# Fitting a nanobody to an IS200-like transposase

A protein surface that mixes charged side chains, hydrophobic patches and exposed backbone poses an awkward chemical problem. A binder has to cover the greasy parts while compensating any polar group it takes away from water. The surface here belongs to a bacterial transposase IS200-like domain-containing protein, and the binder is a 124-residue nanobody.

Target sequence: MSAHSKLSTAWHHAPLHRLAEQGIYMVTAGTYQKTHFFRDPARLELLQRHLLDYAADFGWGLQVWAVFSNHYHFVAQSPADPKNLSKFLGKLHMKTAQAVNGLDGVGGRKVWHQFWDSHITFENSYWPRLRYVQENPVRHGLVKVATEYAWCSARWFERTAESSVRRKMESYKFDQLEVYDDF

Starting nanobody: EVQLLESGGGEVQPGGSLRLSCAASGFTLGSAVMSWYRQAPGKQREWVSTIYYKGITLYAESVKGRFTISRDNAKNTLYLQMSSLRAEDTAVYYCAKFEAYTPSDNGYPIPDYWGQGTLVTVKP

The two are predicted to dock like this:
């Protein structure tokens, strides 16, 4: 099977209904046409605040996150019933779209494109994805070190994670992940 | 101690240009997220533009295409080149620096350091 075929299969496969399984999930979402709707610090904080609040409301335990002017990523522990992910993200996207459209004085504008999720079941998939999310602001060239980016978990993780956890994450490479990441 | 000092304001005719400067000390400007804000008389302070570490820039819709944020890392100085100026651009302009923020902190992430501002007046 060609490399092209493998890459397409890995990220395109229909959800295997693994949302019925409790566990750890990576989620990515992007804005319509990659438009930088959340372009100023207040809008970035609006997006981050809503992500944190609704994750808690729907029982999702965020482990790392990063939000940007045109997309976000997170890794989270699901609640007992992970099927509520679409309701969680649906509310997040609806409320943040209403807010940014209100700030821009427009109505009926499409803000979000879609989201992608994957159930993480192996350590060799888990640690690189944690690192990828945490280093994403650096990968995008926004900051020199991740802890300097205000709209992510990096400083919180540095301050609260055990040193063994930090060292384990740092031991994994993440540059070869195929994740939607258009800035 | 972080200090920011704006200069370059003044009076200008509609359609004219000005270049604002912000001299920074107490930190490396080229490694920081830096922004310009402005406050018109009787209005709330509003965001104008941000420049990130690798030079990625974002602009308020009202200034996009007319204003350019830039920096000179050797001089530790931030700039705002303003062109095609309009009466509604009349404001005190501030440069601003963010500190890192975590979700465990109380309050919104707003710029932690501000200059004293420089007045731009676009004549009617």

All structures, and all judgments of whether binding rises, falls or holds, are computed rather than measured. Each variant is made from the running best, initially the starting design, and compared with it. Numbering is sequential along each chain, with no antibody scheme applied.

## CDR2 and the base of CDR3

We begin with I56V+Y59L in CDR2. The binder's I56 rests against the target's F183, while Y59 only grazes the target's R39. Here the pair sharply lowers predicted binding. The variant cannot be placed reliably on the target, so there are no new contacts to inspect. Valine is a carbon shorter and may not reach F183, but losing the ring at 59 could also unsettle the nanobody, and the two effects cannot be separated.

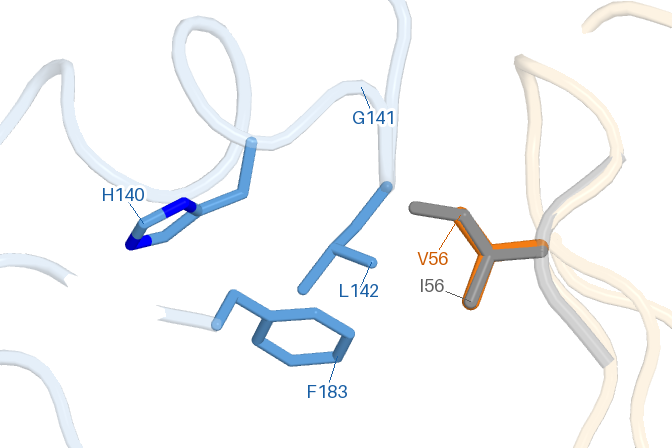
The I56V site near target residues L142 and F183, with the old side chain in gray, the new one in orange and the target's residues in blue. Throughout, dashed lines are the polar contacts of just the one model drawn; the text goes by what most predictions agree on, which may be fewer bonds.

L58Y replaces a leucine that touches the target's H36 and R39. It is worth a look, because it hardly moves predicted binding. The tyrosine keeps both contacts and forms hydrogen bonds to the target's H36 and S69, and CDR3 picks up contacts near the target's N terminus. Meanwhile the binder's I56 leaves F183 and its P103 leaves W65. Gains and losses may simply cancel, and the replacement is not kept.

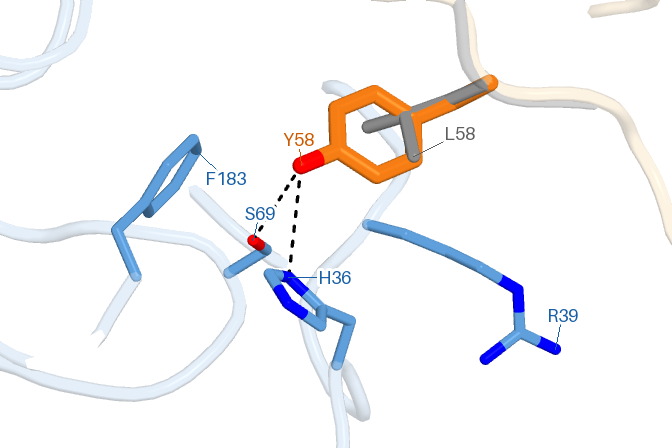
L58Y among target residues H36, R39, S69 and F183, with the old binder superimposed on the new pose.

Y52M+F98H changes two aromatics: Y52, which lies against the target's L142, and F98, which meets the target's P41 and W151. When you put both replacements into the binder, predicted affinity falls steeply. No dependable model of the complex emerges. Methionine lacks tyrosine's flat face, and histidine is smaller and more polar than phenylalanine, so either could weaken a hydrophobic contact.

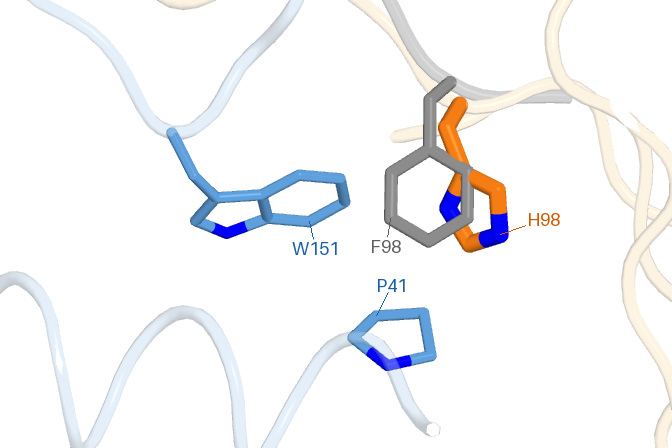
F98H beside the target's P41 and W151, with the variant superimposed on the earlier design's pose.

Y52L+L58Q again alters the tyrosine on the target's L142, this time along with the leucine on H36 and R39. Here the combination greatly lowers computed binding, and the binding mode is again uncertain. Both variants that remove the ring at 52 fare badly, which suggests that it matters. Each carries a second replacement, though, and a polar glutamine at 58 could have a cost of its own.

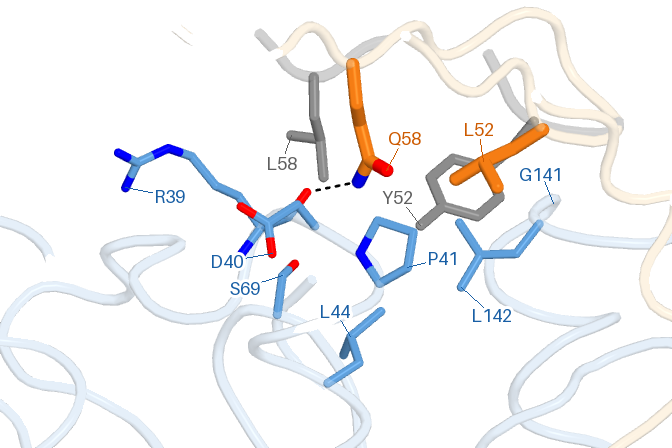
Y52L and L58Q, with target residues including R39, P41, S69 and L142.

Y53F+F98Y takes a hydroxyl off one ring and adds one to another. Y53 lies along the target's L142, V143 and K144, with a main-chain hydrogen bond to L142, and F98 sits on P41 and W151. The pair is worth a look, because these small changes impair modelled binding. F53 keeps the hydrogen bond but loses its packing against L142, Y98 keeps both partners, and the binder's T102 reaches the target's R159. The cost could come from looser packing at 53 or from a hydroxyl in greasy surroundings at 98.

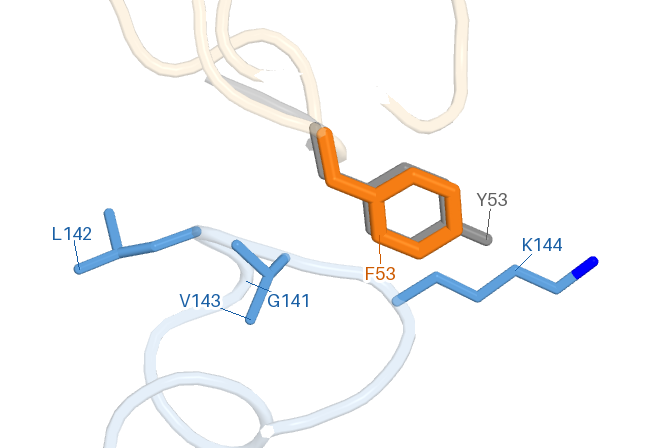
Y53F alongside the target loop from G141 to K144.

Y59V+F98M replaces the tyrosine that brushes the target's R39 and the phenylalanine on P41 and W151. When you put these into the binder, predicted affinity falls. V59 still only brushes R39, but M98 holds P41 without W151, and the binder's A100 loses the target's R155. I suspect the missing ring-to-ring contact, although V59 may contribute. The starting design remains the running best.

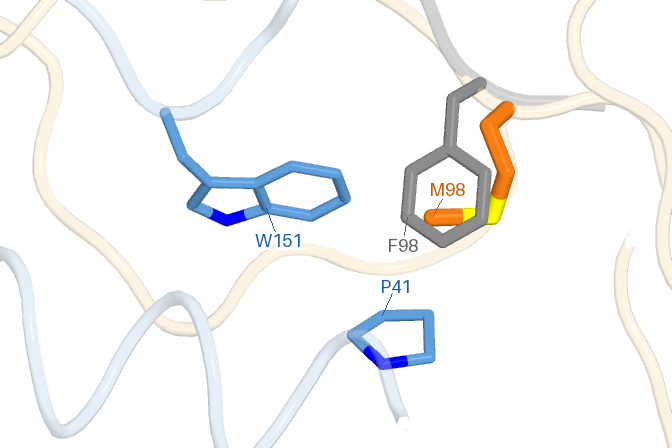
F98M next to the target's P41 and W151.

## CDR3 against the target's helices

Y101F removes the hydroxyl from a CDR3 tyrosine that touches the target's A150. Here the replacement raises predicted binding, and it is carried forward in the running best. F101 nestles against the target's Q48, L52 and W65, and its backbone hydrogen-bonds to that of A150. The binder's V33 also gains contact with the target's W151. Burying a hydroxyl without a partner is expensive, so removing it probably lets the ring settle into this largely hydrophobic niche.

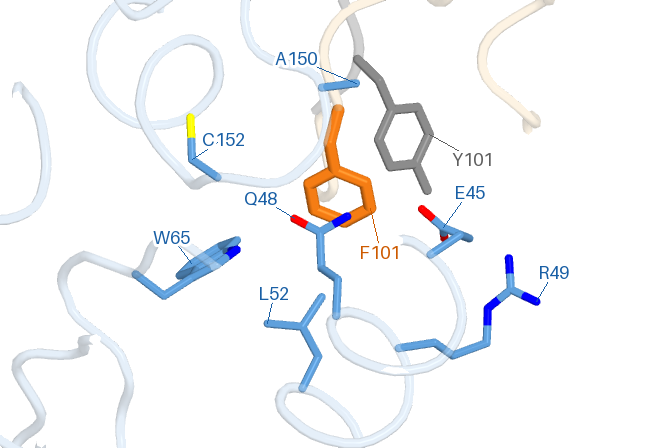
Y101F with surrounding target residues, including Q48, L52, W65 and A150.

## The CDR2 turn and its flank

K54S shortens a lysine that touches the target's G141 and shares a backbone hydrogen bond with it. It is worth a look, because it impairs predicted binding. Serine keeps both interactions and even adds a hydrogen bond to the G141 backbone, so the contacts do not explain the loss.

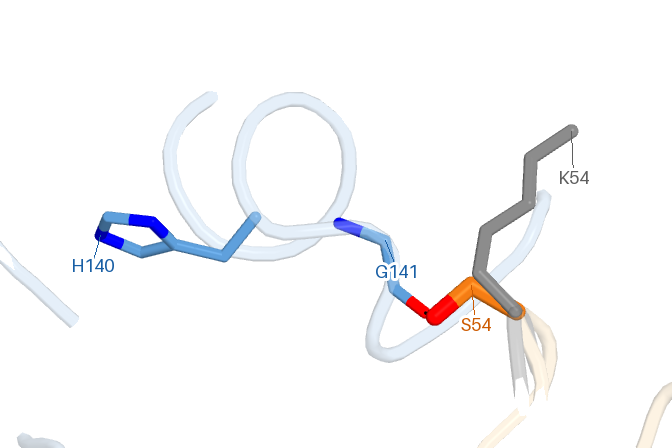
K54S near the target's H140 and G141.

K54L offers a hydrophobic substitute for the same lysine on the target's G141. When you put leucine there, computed affinity falls. Again the packing and the backbone bond survive. Since a small polar residue and a larger greasy one both do worse, lysine's charge or flexibility may be contributing something that close contacts do not reveal. K54 stays.

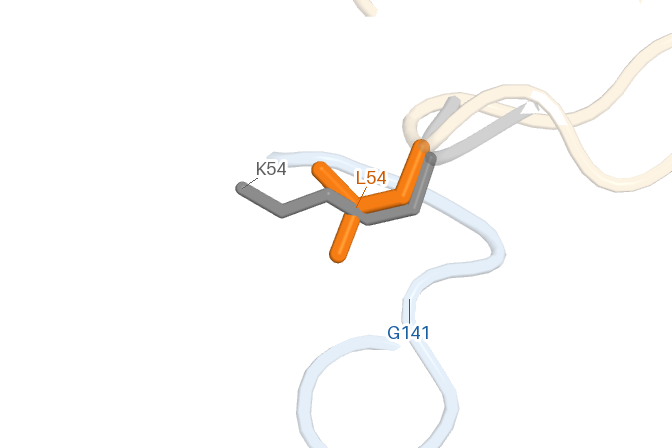
K54L beside the target's G141.

Y53K replaces the ring that, in the running best, covers the target loop from G141 to K144 while its backbone pairs with L142. Here lysine lowers predicted binding drastically, leaving no trustworthy pose. A thin, charged chain probably cannot cover the loop as a ring does, and the target's K144 may repel it.

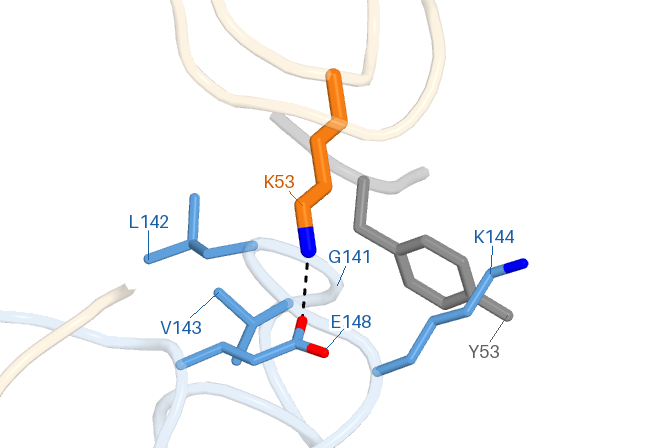
Y53K with target residues G141 to K144 and E148.

L58Y returns in the F101 background, where the leucine touches only the target's R39. It merits a second look, because this time it impairs modelled binding. Tyrosine keeps R39 and hydrogen-bonds to the target's H36, but the binder's W47, Y53 and I56 lose their packing against R39, L142 and F183, respectively. The larger ring seems to gain its bond at its neighbors' expense.

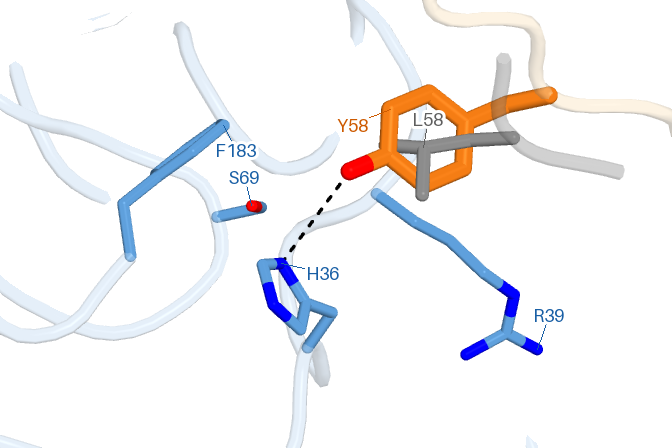
L58Y amid the target's H36, R39, S69 and F183.

Y53L+P103Q changes both the tyrosine on the target's G141 to K144 loop and a CDR3 proline that rests on the target's W65 and W156. When you put the pair into the binder, predicted affinity drops a long way, and the model settles on no convincing complex. Leucine may cover the loop poorly, while glutamine would give up proline's rigidity and its fit against tryptophan. Neither can be blamed alone.

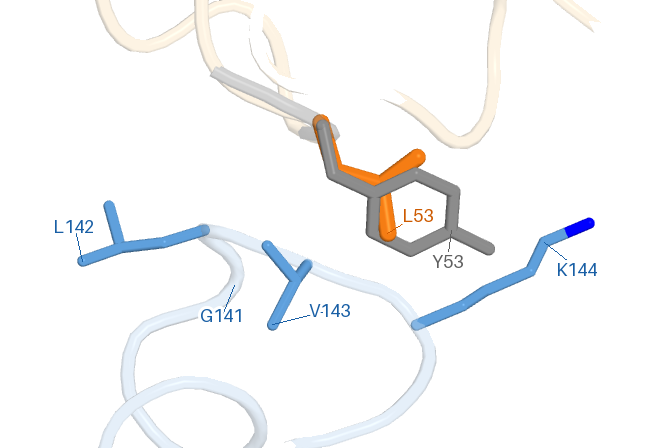
Y53L against the target's G141, L142, V143 and K144.

## Around the rim of the interface

P109E alters a CDR3 proline that touches the target's E45 in the starting design but has no lasting contact in the running best. Here glutamate raises predicted binding, and it joins F101 in the running best. E109 finds no stable partner either, but its neighbor I110 now meets the target's A150. The benefit is probably indirect, perhaps because lifting proline's backbone restriction lets the loop lie more comfortably.

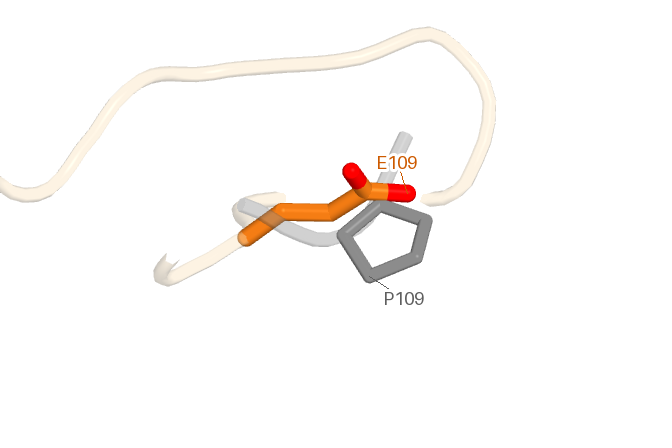
P109E, with no target residue near enough to be shown.

L58Y now goes into the design carrying F101 and E109, where the leucine still contacts the target's R39. The comparison is useful, because computed binding stays about level. Tyrosine touches H36 and R39 and hydrogen-bonds to H36 and S69. Elsewhere, the binder's T102 gains the target's R155, and F101 loses a contact it has acquired with the target's W156. In none of these backgrounds do the extra hydrogen bonds bring a net gain, so leucine stays.

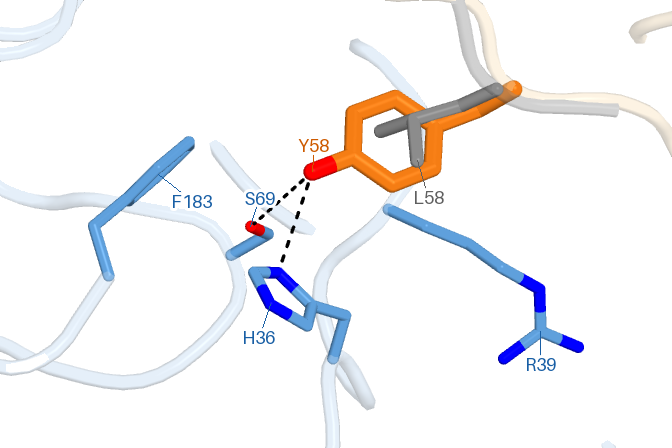
L58Y with target residues H36, R39, S69 and F183.

G107S adds a side chain to a CDR3 glycine that skims the target's H4 and S5 in the running best. When you put serine there, predicted affinity holds. S107 makes no persistent contact, and F101 again parts from the target's W156. There appears to be room for a small side chain but little for it to do, and glycine is retained.

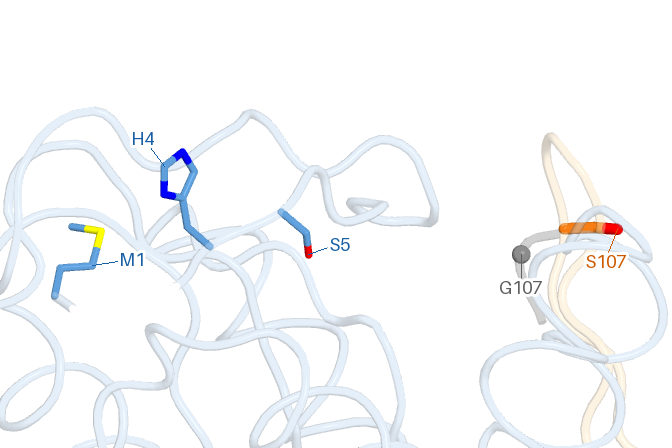
G107S near the target's M1, H4 and S5.

A32S+D112V changes one residue in CDR1 and one in CDR3, neither in regular contact with the target. Here the pair raises predicted binding, and both replacements are kept. S32 forms a hydrogen bond to the target's E148, V112 still has no settled partner, and F101 loses its contact with W156. A hydroxyl donating to a carboxylate is an attractive explanation, but removing the charge at 112 could also help, and no variant separates them.

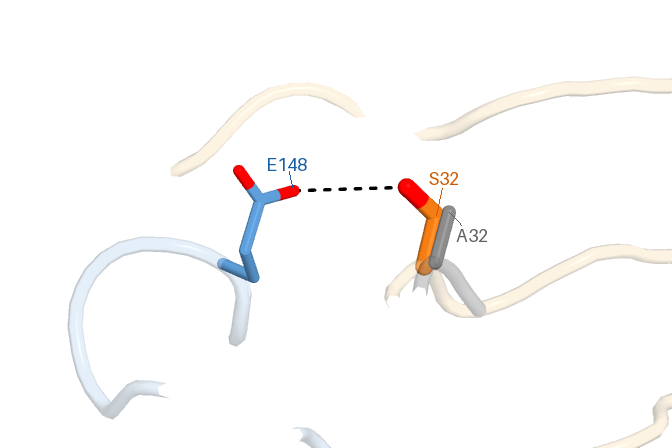
A32S beside the target's E148.

D105Q neutralizes a CDR3 aspartate that has no consistent partner on the target. It is worth a look, because removing this charge leaves predicted binding essentially unchanged. Q105 does not engage the target either, which suggests that the position mostly faces solvent. The replacement is not carried forward.

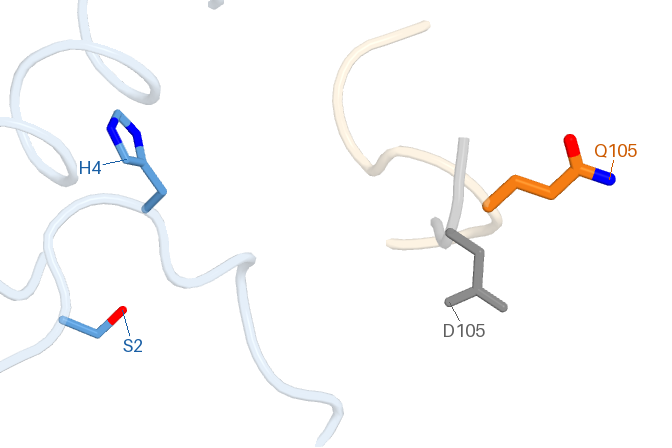
D105Q near the target's S2 and H4.

## The interface as a whole

The best design overall carries A32S+Y101F+P109E+D112V and is predicted to bind far better than the start, with a confidently modelled interface.

Final nanobody: EVQLLESGGGEVQPGGSLRLSCAASGFTLGSSVMSWYRQAPGKQREWVSTIYYKGITLYAESVKGRFTISRDNAKNTLYLQMSSLRAEDTAVYYCAKFEAFTPSDNGYEIPVYWGQGTLVTVKP

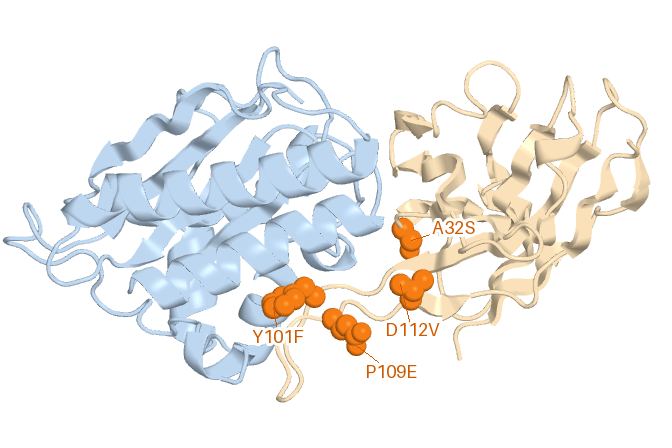
The final complex, with the target in pale blue, the binder in pale orange and side chains that differ from the start as orange spheres.

The predictions favor nonpolar rings in CDR3. The clearest case is the binder's F101, which outperforms tyrosine and sits against the target's Q48, L52 and W65. F98 on the target's P41 and W151 also looks worth preserving, though it is only ever changed in pairs. Around them, the binder's P103, Y108 and I110 extend the packing to the target's W156, L52 and W151, respectively, and framework W47 covers R39 to P41.

In CDR2, the models favor Y52, Y53 and K54 along the target's G141 to K144 loop, combining aromatic cover with backbone hydrogen bonds, and they give no reason to replace the aliphatic I56 and L58. At the rim, they prefer glutamate to proline at binder position 109, and a serine at 32 that reaches the target's E148, together with valine at 112.

They argue against trading the binder's interface rings for nonaromatic or more polar side chains, against lysine at 53, and against serine or leucine at 54. They also advise caution about hydrogen bonds added for their own sake, since S54 and Y58 both make new ones and neither improves predicted binding.